# Mutating a nanobody against an actinomycete phospholipase

The surface this nanobody covers is a patchwork of loops and strands on a phospholipase from Actinomycetes, with acidic, polar and nonpolar side chains lying close together. All structures and outcomes here are computed predictions, and none comes from an experiment.

Target sequence: MTEHHHHYGTSEPGSVILELGEGIGALVLDAPPDLAGQEIEISPSEGGPRTHSMVRERHTGVRTVYAAVYPVLAAGDYVVWRQDGSQAGQVTIRGGQASRFRWPEVTPAGLA

Starting nanobody: EVQLVESGGGLVQAGGSLRLSCVASGITVSDRSLAWYRQPPGNERDWVATINKYGPGYADSVKGRFTVSRDNAKNTLYLQMNSLEPEDTATYYCWDRTNLIWGQGTLVTVSS

Predicted starting complex, target first:
């Protein structure tokens, strides 16, 4: 029987513990602050149940960021969903690492 | 065309209160994700509060002092600001994530 490994991710600000291992990765989804408190759904691109995580304010000691963290995901491709059912994008989860997705960022437009 | 118009800013002494309004046209506020941001002098815009179908959310720096709410009959978003501090001095903006539209801003100055 092969040895079973768990690793904690190091790139996520805040208190969430990531469980990294063989064929198991994590996702840090960077979001605009106004999405705080919203649950963001993702699902495997090839089909499967949706999972979700809440966007939370997170402090890195230097700055405040807003992210949803998915600490245990099977490796593979995922769709990130908007509330209206459209795709916000796609991301690949790799075993043994924390992947990142940036919400399709429209820099808040200044006044014209 | 969607428009957001903020009002209610002004000069207030520390410890005081203000209520800001954001009147919307071209959308209804009742089922939107709407947010308040603020831009302190010489700084980037910071998120303050959001109201969406899941309820209100607040930046840690304003929790317990600020309350976001909406009046669907008046199509208006409010920000009640209590226990104001000089650090709350900023131009406050209303933000509609669905249409990616800002209001023009209303200036709040908190004097010590």
């Amino acid at each position: 029987m092969t040895e079973h490994h768990h690793h904690y991710g190091t790139s996520e600000p805040g208190s969430v513990i990531l469980e990294l291992g063989e064929g198991i990765g994590a996702l840090v989804l960077d979001a605009p602050p106004d999405l705080a408190g919203q649950e963001i759904e993702i699902s495997p691109s090839e089909g499967g149940p949706r999972t979700h995580s809440m966007v939370r304010e997170r402090h890195t000691g230097v700055r405040t960021v807003y992210a949803a963290v998915y600490p245990v995901l099977a490796a593979g491709d995922y769709v990130v969903w908007r509330q209206d059912g459209s795709q916000a994008g796609q991301v690949t989860i790799r075993g043994g690492q924390a992947s990142r997705f940036r919400w399709p960022e429209v820099t808040p437009a200044g006044l014209a | 065309e969607v428009q957001l118009v903020e009002s209610g800013g002004g000069l207030v002494q520390a410890g005081g209160s203000l209520r800001l309004s954001c009147v919307a046209s071209g959308i209804t506020v009742s089922d939107r994700s709407l947010a308040w941001y603020r831009q302190p002098p010489g700084n980037e815009r910071d998120w303050v509060a959001t109201i969406n179908k899941y309820g209100p959310g607040y930046a840690d720096s304003v929790k317990g002092r600020f309350t976001v709410s909406r009046d669907n009959a008046k199509n208006t978003l409010y920000l009640q600001m209590n226990s104001l501090e000089p650090e709350d001095t900023a131009t406050y903006y209303c933000w509609d994530r669905t249409n990616l539209i800002w209001g023009q801003g209303t200036l709040v100055t908190v004097s010590s």

Residues are numbered sequentially along each chain, without an antibody numbering scheme. Each trial mutates the running best, initially the starting nanobody, and is compared with it.

## Trial 1: Y58F, R97Q and L100I

Problem. The binder's Y58, in CDR2, grazes target E57. In CDR3, R97 forms a salt bridge with target D34 and packs against P32, D34 and L35, while L100 has no steady contact. What follows from Y58F, R97Q and L100I together?

Solution. Predicted affinity falls, and the model finds no reliable pose. Neutral glutamine cannot form the salt bridge, a plausible cause, but any of the mutations could be responsible.

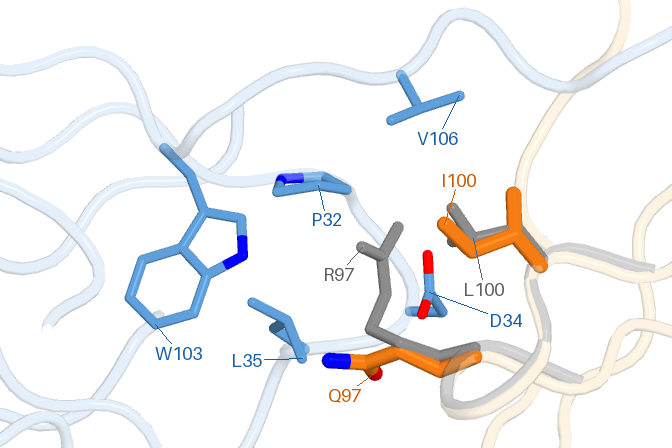
R97Q and L100I overlaid on the earlier pose near target P32, D34 and L35, with old side chains gray, new ones orange and target residues blue. Each close-up shows one of several predicted models, with close polar atoms joined by dashes; a bond that most other predictions lack is treated as absent in the text.

## Trial 2: L100I

Problem. L100I alone moves a branch closer to the backbone in a binder residue with no lasting target contact. Does it matter?

Solution. The variant is less likely to bind, by the model, and its placement is uncertain. The contacts do not explain this; isoleucine may alter the shape of CDR3.

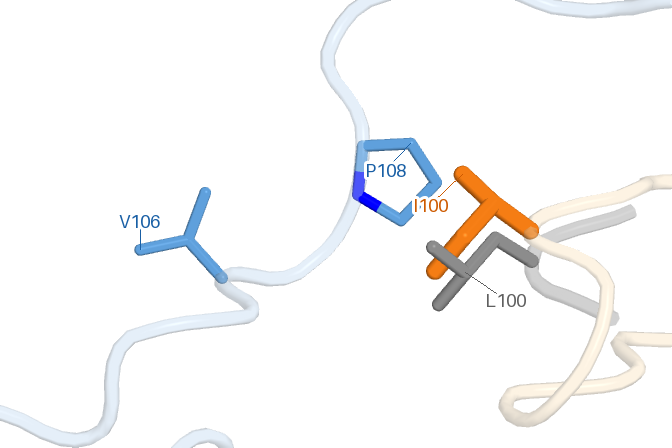
L100I with target V106 and P108.

## Trial 3: R97S

Problem. R97S puts a short, polar side chain where the binder's arginine pairs with target D34. How does it fare?

Solution. Predicted affinity falls, with no dependable pose. Serine probably lacks both the charge for D34 and the reach to lie against target P32 and L35.

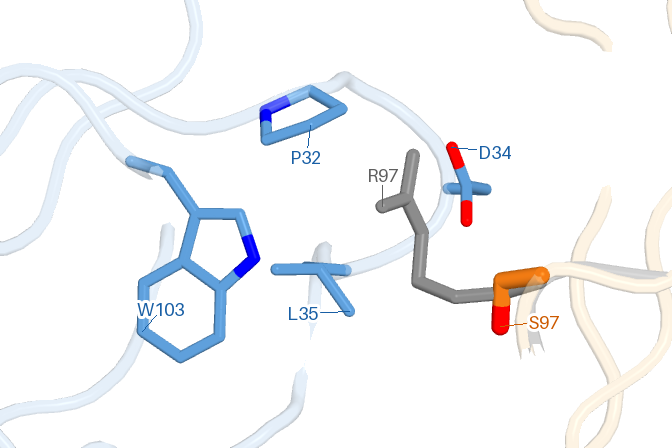
R97S, superposed on the earlier pose, with target P32, D34 and L35.

## Trial 4: R97Y

Problem. R97Y offers a large ring and a hydroxyl to target P32, D34 and L35 in place of arginine. What does the model predict?

Solution. The nanobody is less likely to bind, by the model, which cannot place it confidently. Bulk and a hydrogen-bond donor apparently do not replace a flexible, positive side chain.

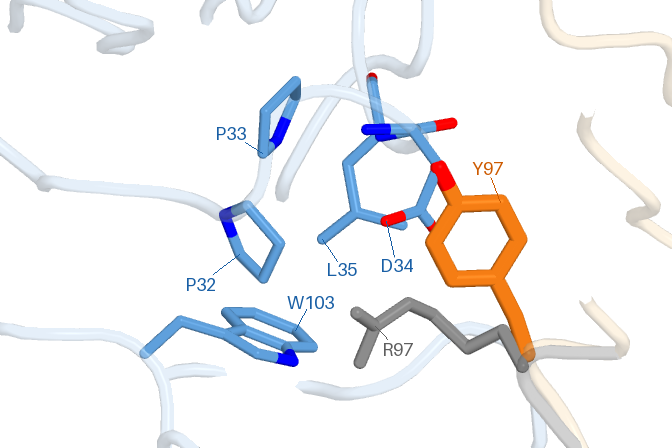
R97Y on the earlier pose, beside target P32, P33, D34 and L35.

## Trial 5: S33T, Y54F and L100I

Problem. The binder's Y54, in CDR2, packs against target Q38 and Q83 and hydrogen-bonds to Q83. Its S33, in CDR1, and L100 make no steady contact. What do S33T, Y54F and L100I do?

Solution. Predicted affinity falls and no clear pose emerges. Phenylalanine lacks tyrosine's hydroxyl, but L100I is unfavorable by itself, so little can be concluded about the other mutations.

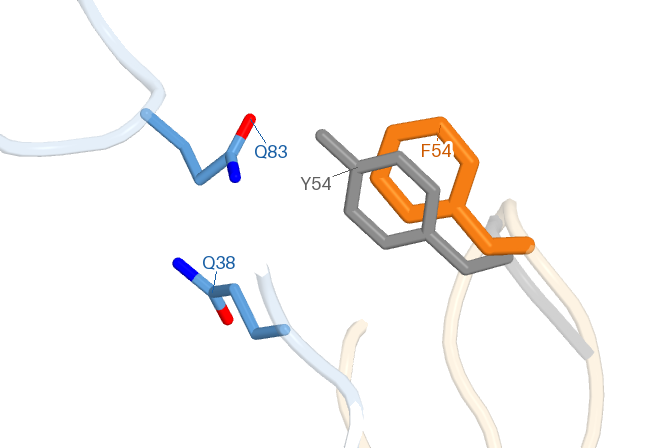
Y54F overlaid on the earlier pose, with target Q38 and Q83.

## Trial 6: Y54L

Problem. Y54L swaps the binder's ring against target Q38 and Q83 for a smaller, nonpolar side chain. What is the effect?

Solution. Predicted affinity is about the same, and the running best stays. Leucine only brushes target Q38, E39 and Q83, and the binder's Y37 loses its hydrogen bond to the target's D34 backbone. The tyrosine's contacts at position 54 seem dispensable.

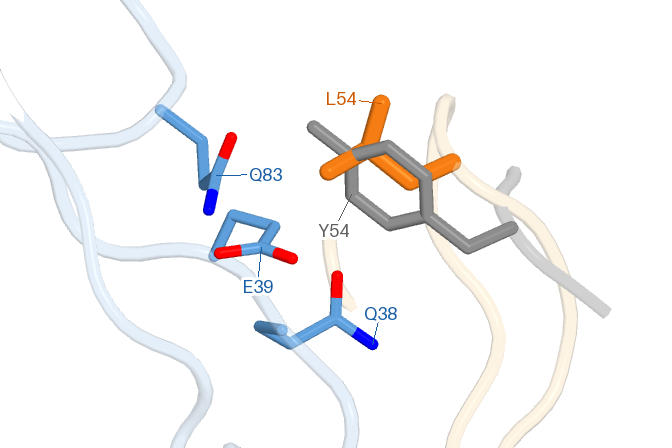
Y54L with target Q38, E39 and Q83.

## Trial 7: N52S, R97K and L100V

Problem. The binder's N52, in CDR2, lightly touches target Q38, R97 pairs with target D34, and L100 has no stable partner. How do the conservative mutations N52S, R97K and L100V fare?

Solution. By the model, this variant is less likely to bind, and it has no settled pose. Lysine keeps the charge but lacks arginine's flat, hydrogen-bonding tip, while valine branches near the backbone like isoleucine. Either could matter, as could N52S.

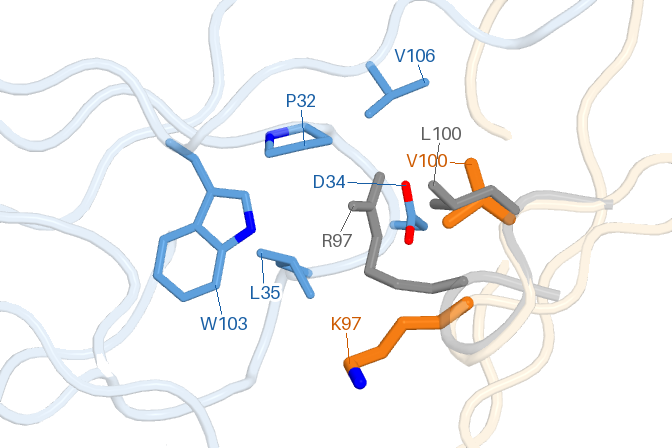
R97K and L100V on the earlier pose, with target P32, D34, L35 and V106.

## Trial 8: S33K, T50K and L100F

Problem. The binder's T50, in CDR2, packs against target D34 and hydrogen-bonds to its backbone; S33 and L100 lack steady contacts. What comes of S33K, T50K and L100F?

Solution. Predicted affinity falls, leaving no trustworthy pose. Lysines might seem to suit an aspartate, but a long chain may not fit where threonine sits. No mutation is isolated here.

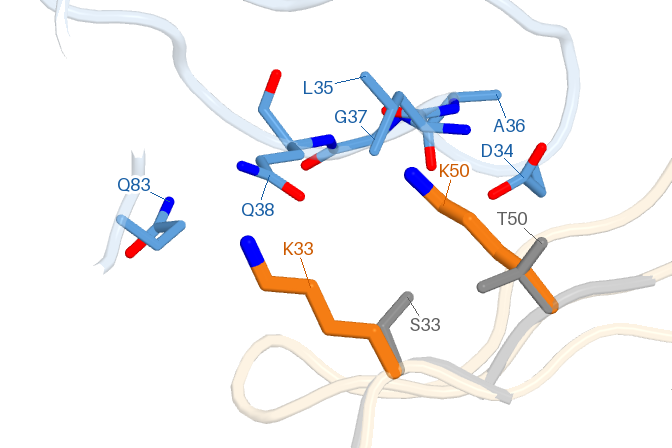
T50K and S33K superposed on the earlier pose, with target D34 through Q38.

## Trial 9: K53Y, Y58E and R97V

Problem. In the binder's CDR2, K53 skims target Q83 and Y58 skims target E57, while R97 in CDR3 holds target D34. What happens with K53Y, Y58E and R97V?

Solution. The variant is less likely to bind, by the model, and cannot be placed reliably. Valine forfeits the salt bridge, and the new glutamate may repel target E57, though the effects cannot be separated.

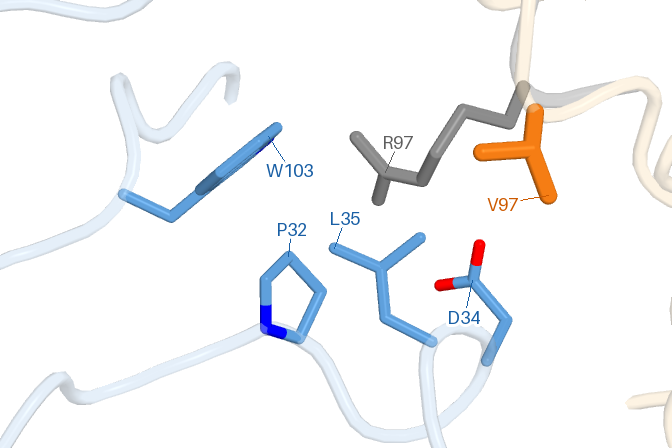
R97V overlaid on the earlier pose, near target P32, D34 and L35.

## Trial 10: T50I, K53R and L100F

Problem. The binder's T50 hydrogen-bonds to the target's D34 backbone, K53 just reaches target Q83, and L100 has no regular contact. How do T50I, K53R and L100F change the prediction?

Solution. Predicted affinity falls, and the pose is uncertain. Isoleucine keeps threonine's branching without its hydroxyl, so a lost hydrogen bond is one possible cause.

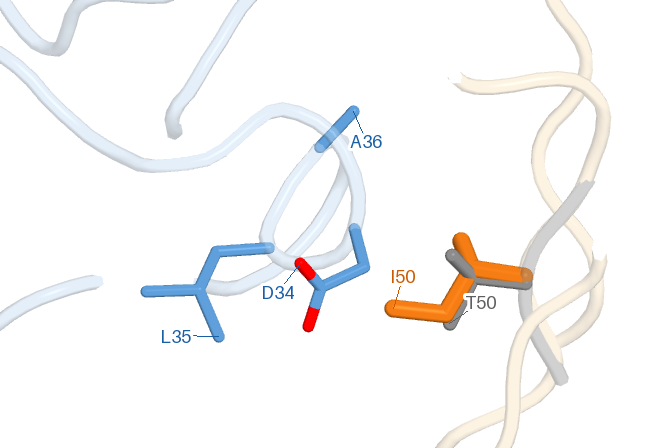
T50I on the earlier pose, with target D34, L35 and A36.

## Trial 11: T50A, N52T and L100F

Problem. T50A shrinks a binder residue resting on target D34, N52T changes one grazing target Q38, and L100F enlarges one without a steady contact. What results?

Solution. The model rates the nanobody less likely to bind and gives no convincing pose. Alanine also lacks the hydroxyl, but every T50 variant so far carries L100F, which could equally be responsible.

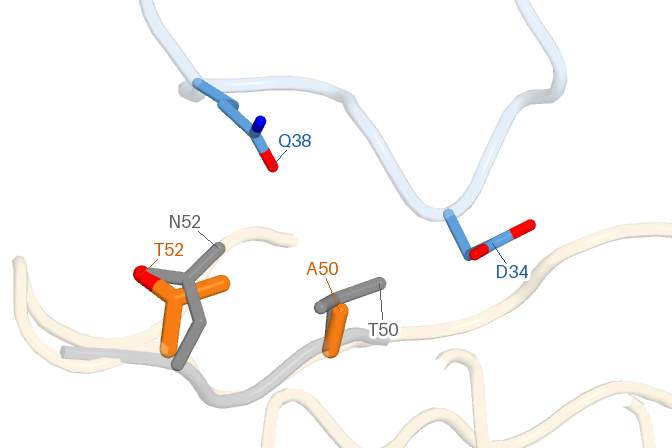
T50A and N52T superposed on the earlier pose, with target D34 and Q38.

## Trial 12: R97E

Problem. R97E reverses the charge of the binder's salt-bridge partner for target D34. What is the outcome?

Solution. Predicted affinity falls, with no well-defined pose. Glutamate probably repels D34, although the serine and tyrosine results suggest that losing arginine is enough.

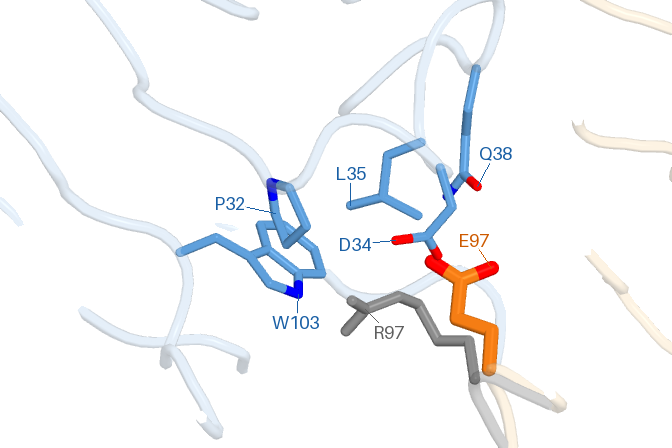
R97E overlaid on the earlier pose, with target P32, D34 and L35.

## Trial 13: A59I

Problem. The binder's A59, in CDR2, makes glancing contact with target E57 and Y66. What does the larger side chain of A59I do?

Solution. It leaves the nanobody less likely to bind, by the model, and without a reliable pose. There may be too little room for isoleucine.

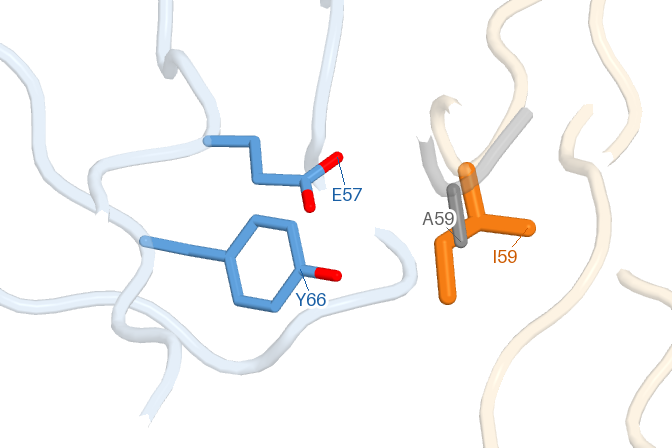
A59I with target E57 and Y66.

## Trial 14: S30G, Y54N and T98L

Problem. The binder's Y54 lies against target Q38 and Q83, while S30 in CDR1 and T98 in CDR3 have no steady contacts. What do S30G, Y54N and T98L yield?

Solution. Predicted affinity rises, and this becomes the running best. N54 hydrogen-bonds to the target's G37 backbone and packs against target M54. L98 packs on target D84, and G30 stays out of steady contact. The binder's D60 loses its packing and backbone hydrogen bond with target E57. The new contacts may outweigh that loss, but no single mutation can take the credit.

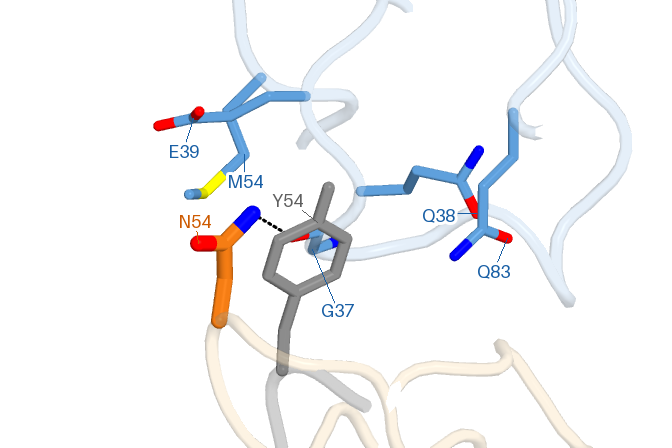
Y54N with target G37, Q38, M54 and Q83.

## Trial 15: I101Q

Problem. I101Q makes a CDR3 residue polar where it has no lasting target contact. Does the prediction move?

Solution. Predicted affinity holds roughly level, and the mutation is not kept. Glutamine finds no steady partner either, which probably explains the tolerance.

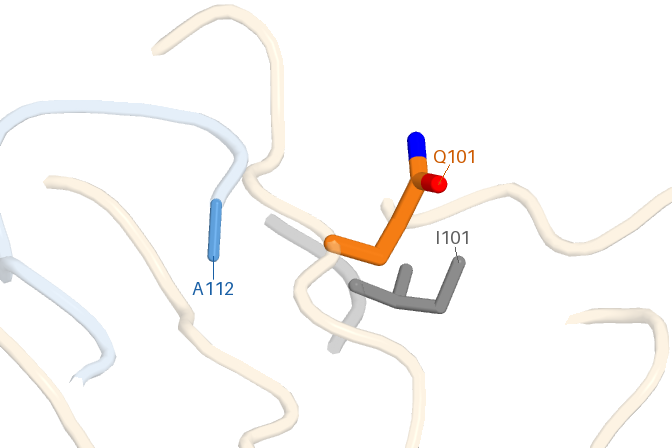
I101Q with target A112.

## Trial 16: G57Y

Problem. The binder's G57, in CDR2, has no side chain and no steady target contact. What happens when G57Y adds a ring?

Solution. Predicted affinity rises sharply, giving a new running best. Y57 packs against target A36 and G37, while the binder's W47 gives up its contact with A36. These small target residues probably leave a flat patch that a ring can cover.

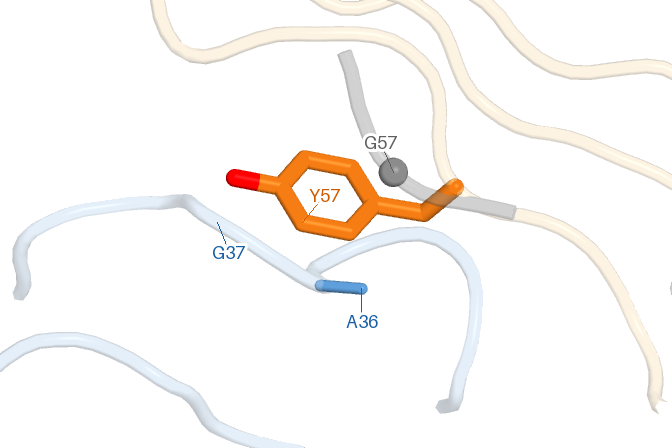
G57Y with target A36 and G37.

## Trial 17: S33N

Problem. In the running best, the binder's S33 now brushes target D34 and Q38. How does S33N fare?

Solution. The variant is more likely to bind, by the model, and is carried forward. N33 hydrogen-bonds to the target's D34 backbone, which its amide presumably reaches more easily than serine's short hydroxyl.

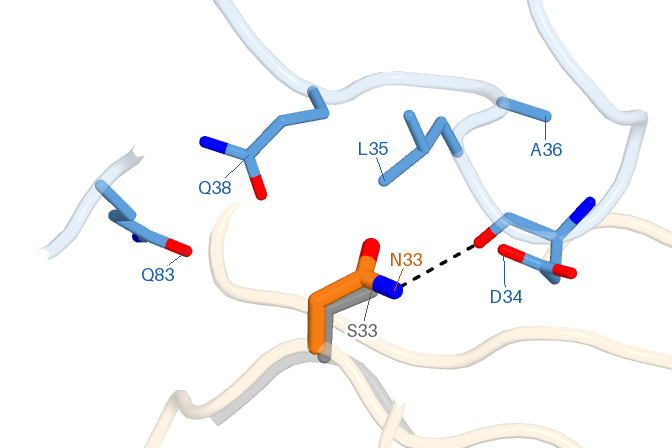
S33N with target D34, L35, A36 and Q38.

## Trial 18: Y57F

Problem. Y57F removes the hydroxyl from the binder's ring on target A36 and G37. What changes?

Solution. Predicted affinity is essentially unchanged, so the running best keeps tyrosine. F57 packs against the same residues, suggesting that the ring supplies the benefit.

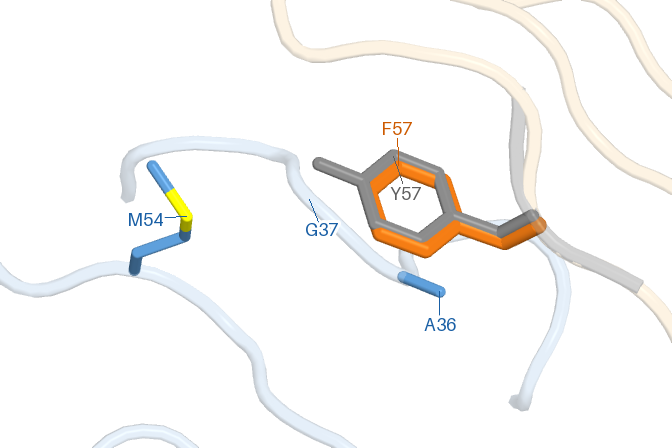
Y57F with target A36, G37 and M54.

## What this target wants from a binder

The best design carries S30G, S33N, Y54N, G57Y and T98L. Its predicted affinity is far above that of the start, and its interface is modelled with confidence.

Final nanobody: EVQLVESGGGLVQAGGSLRLSCVASGITVGDRNLAWYRQPPGNERDWVATINKNGPYYADSVKGRFTVSRDNAKNTLYLQMNSLEPEDTATYYCWDRLNLIWGQGTLVTVSS

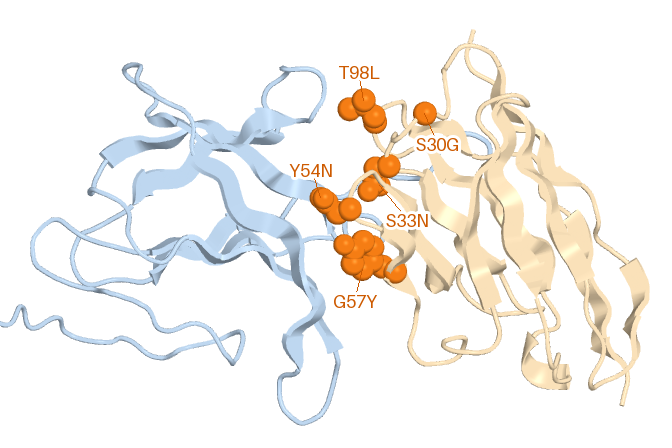
The final complex, with the target pale blue, the binder pale orange and side chains that differ from the start as orange spheres.

The predictions favor surrounding target D34. The binder's R97 supplies a salt bridge, Y37 and W95 add hydrogen bonds, W47 packs alongside, and the small polar residues N33 and T50 bond to the D34 backbone.

Just along the target chain, they favor an aromatic ring at binder position 57 over A36 and G37, with or without a hydroxyl. The binder's N52 and N54 hydrogen-bond to the backbone there. At the edges, binder L98 rests on target D84, L100 on target V106, and K63 pairs with target E57, though their separate contributions are uncertain.

The predictions discourage replacing the binder's R97 or putting isoleucine at position 59 or 100. Keeping T50 also looks prudent, although it was only changed alongside other mutations.